# Nanobody variants against a Rhizobium TIGR02444 family protein

Target, a TIGR02444 family protein from Rhizobium: MEKAPDALAEKTLASGNARSGQDSGAARRAAFCANVFDVIVRLYGEPGIASWCLEAQTRHAVDVPSLLFFALADSDGHGTDDGEMQRLLERAGEWRSHFVLPLRHLRLTLRQGRRNTAEIEFYEKIKAAELEAERLQVRRLADDFLPLEGPGGLAARYLETISMPEPEAAELVERLRDATKAVCHGFPIMRTEDLKTS

Starting nanobody: QVQLVESGGGLVQAGGSLRLSCAASGSIATALLSGWYRQAPGKQRELVATIFIDGSTNYADSVKGRFTISRDNAKNTVYLQMNSLKPEDTAVYYCRHIEGFDPPDYDYWGQGTQVTVSS

Predicted structure:
Amino acid sequence: MEKAPDALAEKTLASGNARSGQDSGAARRAAFCANVFDVIVRLYGEPGIASWCLEAQTRHAVDVPSLLFFALADSDGHGTDDGEMQRLLERAGEWRSHFVLPLRHLRLTLRQGRRNTAEIEFYEKIKAAELEAERLQVRRLADDFLPLEGPGGLAARYLETISMPEPEAAELVERLRDATKAVCHGFPIMRTEDLKTS
Amino acid sequence: QVQLVESGGGLVQAGGSLRLSCAASGSIATALLSGWYRQAPGKQRELVATIFIDGSTNYADSVKGRFTISRDNAKNTVYLQMNSLKPEDTAVYYCRHIEGFDPPDYDYWGQGTQVTVSS
């Protein structure tokens, strides 16, 4: 059983003298995390992107929400070192394997079966839960990523970790880079200031 | 599985208005995005307006301020209100509906509805 209350209170008091800076940074991070999934959805909606993602997922088991997150992070010039990149991928993969993929399996099973009204309603609830699990995957990834610094090329590095052939990966990364220019022109991935000032 | 049916197109004079509807055979409340695209004769299909799952919207520059996309989750319908129509808006308008990141079964298109704007 952990000894916690007094240590946490003392840490909180010590942090209180610098709290306005930390509170502002935490608020920016929270606002970014609230928006990043919406930006990923906008990117996914760009012409051709959903089709490219389907092919990558089908042929190479690409984690599409994570790929799109990395493409957006690349567009803003953000990065991290290899060690932290590995940790990000492991945490996102664990969440995906425990929640997203099991819900997808349930949805696909329900889609194939005969349905009455109650089963259709159940299918829709499972579908909504799967999407929420993917939203949470992206928010968790963003939360872990934002304090990091380091080299870019995140989308390409992710695709390398799943052994996508380099020419195929390079083409996908180029398509994503072009699409992020269209999406991010008016919606920078790191626009936490809009949520704070508005 | 999901069927999209557009309606509301037709012939209208320049400066006029039309409201397009896209009725879905299933719930749209969980859709990642819904959009309107258009294709004029001899041109590529282009994005006109998008409404996202969080309710935010995006528009092509050529229609900003004149067109409004909206949705009614209770009716499973997405709308495009088109005001101050110009002859350049003449096209077949298509509804698109994306329900998730696991295609291909989640990327649906309607059959299209013709909009003709005469001077």

All structures and binding changes described here are computed predictions, not laboratory measurements.

1. What do F52Q + D105E do to the starting nanobody? Result: Predicted binding is much stronger. In CDR2, F52 lies against target V41 and R42, whereas Q52 keeps the V41 contact and hydrogen-bonds to the side chain and backbone of target D38. In CDR3, the longer E105 retains the salt bridge to target R111 and also rests against it. An amide plausibly suits the polar surface at D38 better than a ring, but neither mutation is tested alone. This variant becomes the parent, the design on which further mutations are made.

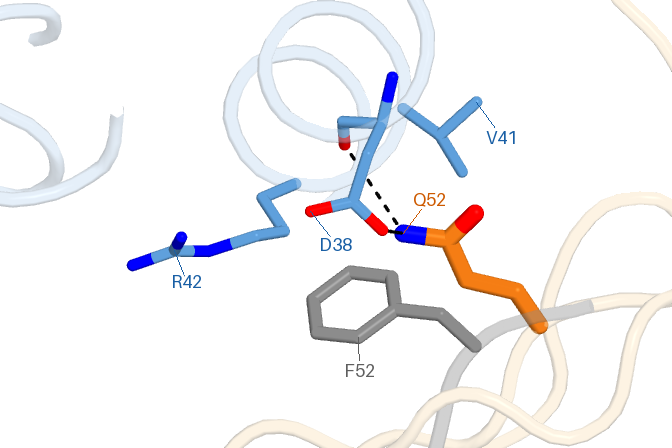
F52Q beside target D38, V41 and R42, with the old side chain in gray, the new one in orange and target residues in blue. Only one of the repeated predictions is pictured each time, with dashes for its possible hydrogen bonds; the text follows the consensus of the predictions, so the two can differ.

2. How does N58D, in CDR2, compare with the parent? Result: Predicted binding is about the same. N58 already touches target R42, and D58 adds a salt bridge to it. The new attraction may be offset by the cost of stripping water from the charges. The parent keeps N58.

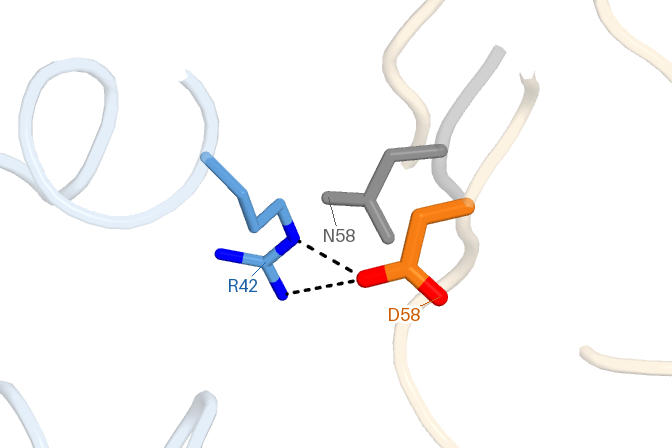
N58D with target R42.

3. What happens with L33Y, in CDR1? Result: The variant is predicted to bind much worse. L33 sits against target V41. Tyrosine reaches target R42 as well, but the nanobody shifts, separating its Q52 from target V41 and its framework Y37 from target P47. The ring may be too bulky for the original fit. L33 stays.

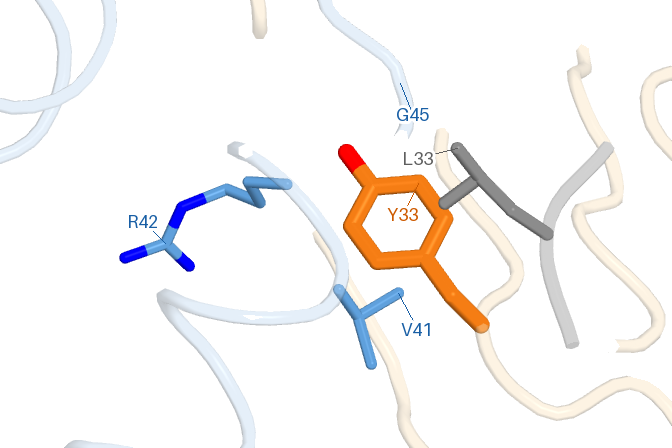
L33Y with target V41, R42 and G45.

4. Does D107M, in CDR3, make a difference? Result: Predicted binding hardly changes. D107 only grazes target A50, and methionine finds no lasting partner, suggesting a peripheral position. Binder R96 and Y106 lose their hydrogen bonds to target G45 and R107, respectively, at no evident cost. The mutation is not kept.

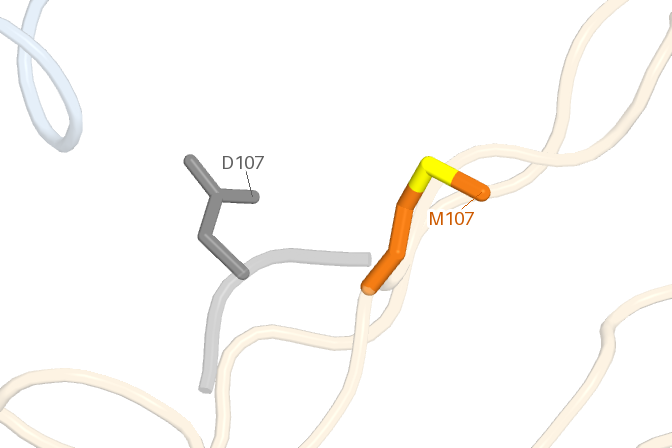
D107M, with the old binder laid onto the new pose and no target residue near enough to draw.

5. What follows from L33N + P104D, in CDR1 and CDR3? Result: The pair is predicted to weaken binding greatly. N33 still touches target V41, while D104 trades proline's contact with target L54 for salt bridges to target R107 and R111. The nanobody moves, and its Y37 loses hold of target G45 and P47. A polar amide may be a poor substitute for leucine beside valine, though this variant cannot separate the mutations. The parent stands.

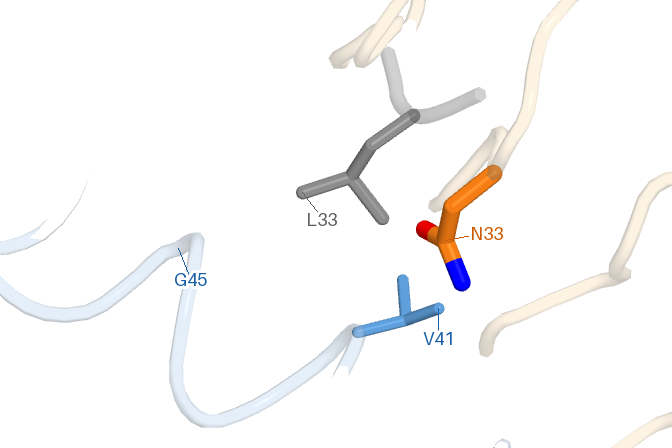
L33N with target V41 and G45.

6. How does I53L, in CDR2, fare? Result: The variant is predicted to bind about as well as the parent. I53 just brushes target L131, and leucine makes no consistent contact, so there is probably little at stake in this change of branching. I53 is retained.

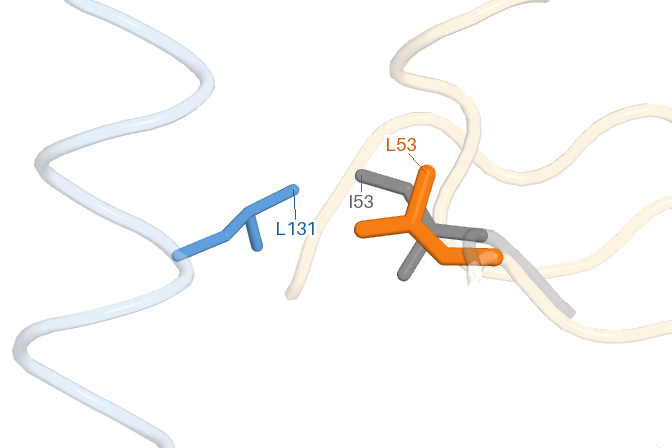
I53L with target L131.

7. What is the effect of E99P, in CDR3? Result: Predicted binding is essentially unchanged. E99 lies along target K127 and forms a salt bridge with it, whereas proline only skims target K127 and L131. That salt bridge therefore appears dispensable. The parent keeps E99.

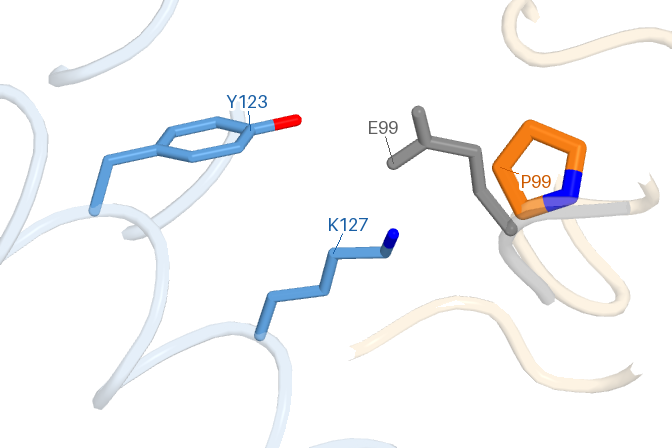
E99P with target Y123 and K127.

8. What does Q52K do in CDR2? Result: Predicted binding is far weaker. Q52 hydrogen-bonds to target D38 and touches target V41, but the lysine variant cannot be placed reliably on the target, so its contacts offer no explanation. Although lysine complements the charge of D38, it may lack the shape and hydrogen-bonding pattern that let glutamine fit. Q52 stays.

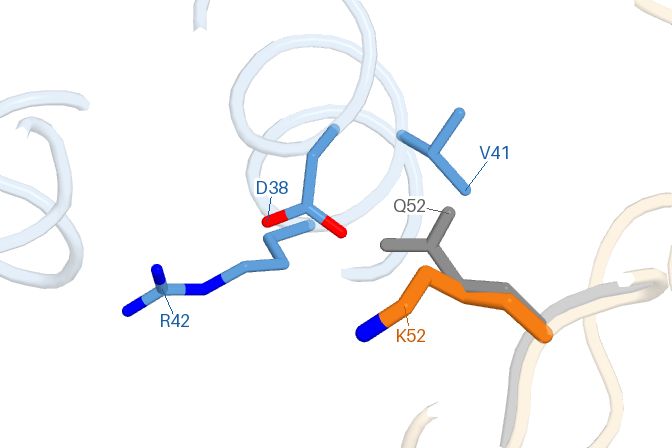
Q52K laid onto the earlier design's pose, with target D38, V41 and R42.

9. How does P103A, in CDR3, compare? Result: The variant is predicted to bind better. P103 rests on target L54, while alanine makes only glancing contact with target L54 and Q57. Elsewhere, binder S56 gains a hydrogen bond to target D38, and the backbone of binder E99 gains one to target K127. The local contacts do not explain the gain, but removing proline's ring may let the loop settle more comfortably. This becomes the parent.

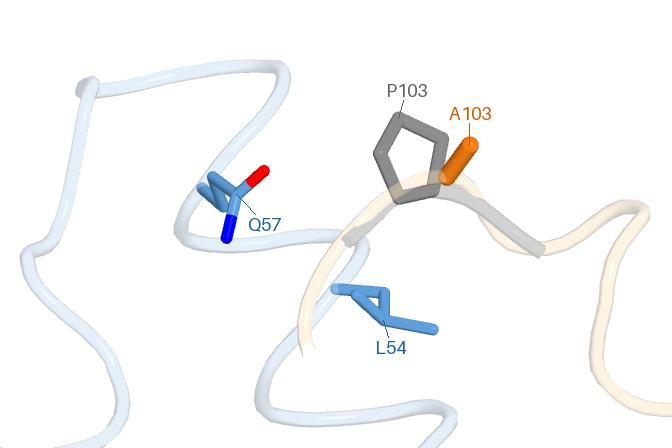
P103A with target L54 and Q57.

10. What comes of Q52R + F101N, in CDR2 and CDR3? Result: Together they are predicted to weaken binding sharply. In the parent, Q52 hydrogen-bonds to the backbone of target D38, and F101 nestles among target F37, I40, Y44, V64, P65 and E134. The variant has no dependable modelled placement. Asparagine would probably underfill that largely hydrophobic pocket, and arginine may share lysine's difficulty at position 52, so either could be responsible. Neither is kept.

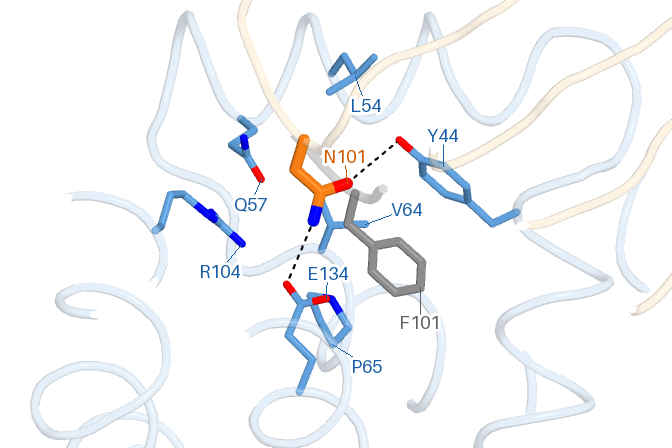
F101N with target Y44, L54, Q57, V64, P65, R104 and E134.

11. What does P104D do by itself in CDR3? Result: It is predicted to strengthen binding. Proline's contact with target L54 gives way to an aspartate that lies against target L108 and hydrogen-bonds through its backbone to target R111. Binder A103 now settles on target L54 and makes a backbone hydrogen bond to target Q57. A less constrained, more acidic loop may suit this arginine-rich surface. This also points to L33N as the likely liability in variant 5, although that variant still had P103. P104D joins the parent.

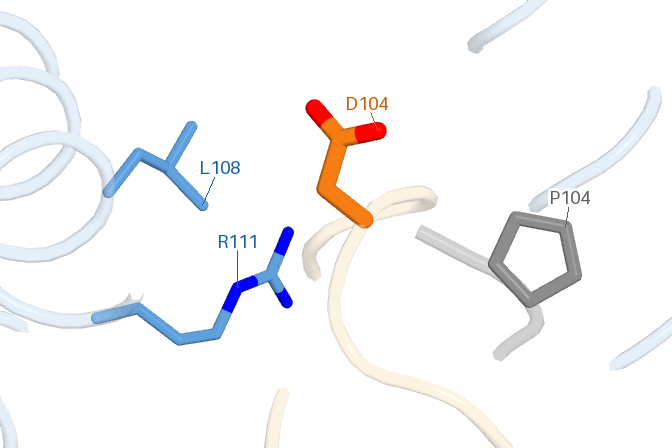
P104D with target L108 and R111, the old binder laid onto the new pose.

12. How do T30N + S56D, in CDR1 and CDR2, fare? Result: Predicted binding stays level. T30 hydrogen-bonds to target E124 and K127, while N30 bonds to E124 and simply touches K127. S56 is at the edge of contact with target D38, and D56 gains a salt bridge to target R42 but brings its negative charge close to that of D38. Gains and losses may cancel. The parent is unchanged.

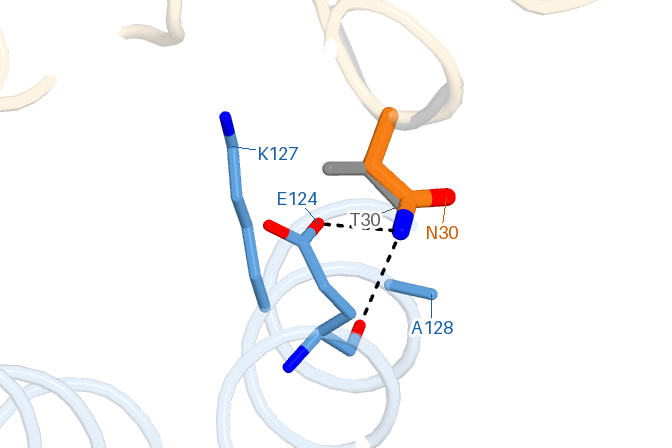
T30N with target E124, K127 and A128.

13. What happens with R96N + D102S, both in CDR3? Result: The variant is predicted to bind much like the parent. N96 loses arginine's hydrogen bond to the backbone of target G45. S102 replaces salt bridges to target R104 and R107 with a hydrogen bond to R104, and removes a negative charge near target E130. Binder D104 meanwhile forms salt bridges to target R107 and R111, which may compensate. Neither mutation is carried forward.

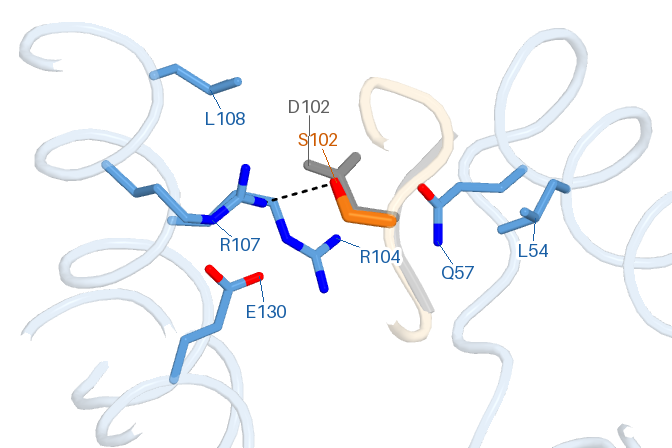
D102S with target L54, Q57, R104, R107, L108 and E130.

14. What is the effect of S27R, in CDR1? Result: There is no appreciable change in predicted binding. Serine lightly brushes target E124, and arginine does no more with target I120. The position seems too marginal for the added charge to matter. S27 remains.

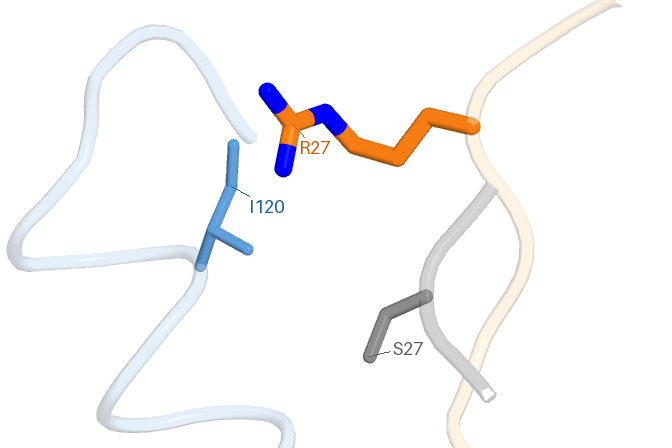
S27R with target I120, the old binder laid onto the new pose.

15. How does L33F, in CDR1, compare? Result: Predicted binding is much weaker. Phenylalanine keeps leucine's contact with target V41 and extends to target G45. Binder T30 loses its hydrogen bond to target E124, while binder E105 gains a salt bridge to target K127. Taken with L33Y, this suggests that the site accommodates an aromatic ring poorly, with or without a hydroxyl. The parent keeps L33.

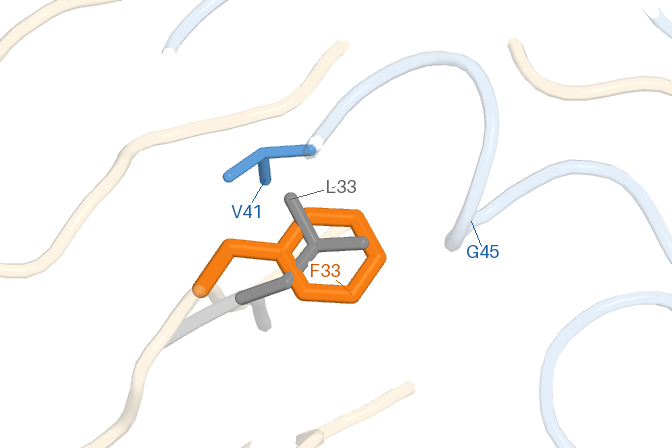
L33F with target V41 and G45.

16. What do N58Q + F101Y, in CDR2 and CDR3, do? Result: The variant is predicted to bind worse. Q58 touches target R42 just as N58 does. Y101 stays against target Y44, V64, P65 and E134 but loses phenylalanine's contacts with target F37, I40 and L68. A hydroxyl may be unwelcome in that nonpolar part of the pocket, although a contribution from N58Q cannot be excluded. The parent stands.

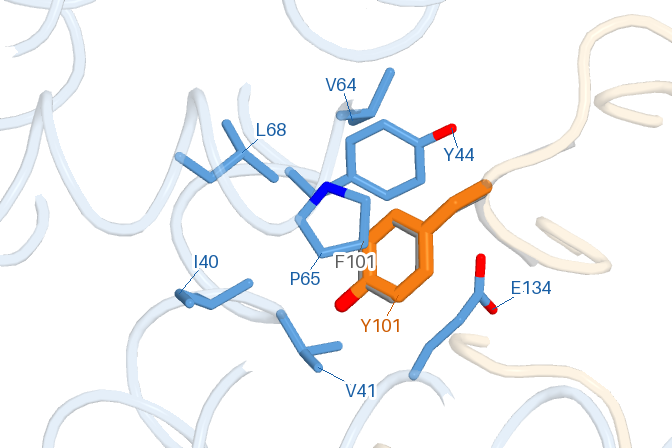
F101Y with target I40, V41, Y44, V64, P65, L68 and E134.

The best design overall is variant 11, carrying F52Q + P103A + P104D + D105E. It is predicted to bind much better than the starting nanobody, and its interface is modelled with confidence.

Final sequence: QVQLVESGGGLVQAGGSLRLSCAASGSIATALLSGWYRQAPGKQRELVATIQIDGSTNYADSVKGRFTISRDNAKNTVYLQMNSLKPEDTAVYYCRHIEGFDADEYDYWGQGTQVTVSS

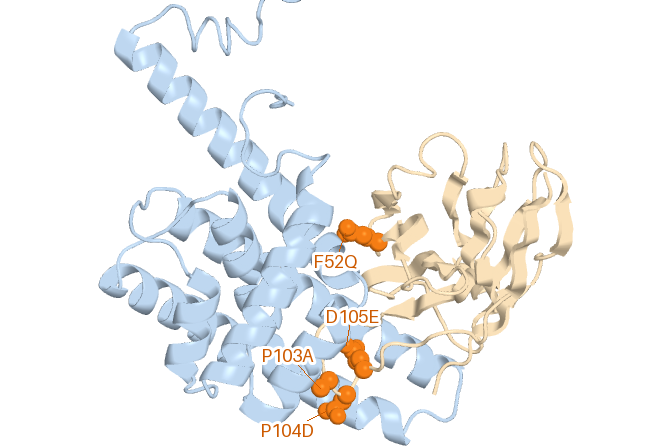
The final complex, with the target in pale blue, the binder in pale orange and side chains that differ from the start as orange spheres.

Against this target, the predictions favor a closely fitted hydrophobic center. Binder F101 fills the pocket lined by target F37, I40, Y44, V64, P65 and L68. Beside it, binder L32 and I98 meet target Y44, and binder L33 meets target V41, where a medium-sized aliphatic side chain appears to fit best.

Around that center, they favor neutral glutamine at binder position 52 to hydrogen-bond with target D38. In CDR3 they prefer alanine at 103 and aspartate at 104 to the prolines, within an acidic stretch from D102 to E105 that faces target R104, R107 and R111.

The predictions argue against aromatic rings at binder position 33 and lysine at 52. Less certainly, because these were tested in pairs, they also disfavor asparagine at 33, arginine at 52, and asparagine or tyrosine at 101. Extra salt bridges to target R42 and the mutations tried at peripheral binder positions 27, 53 and 107 bring no predicted gain.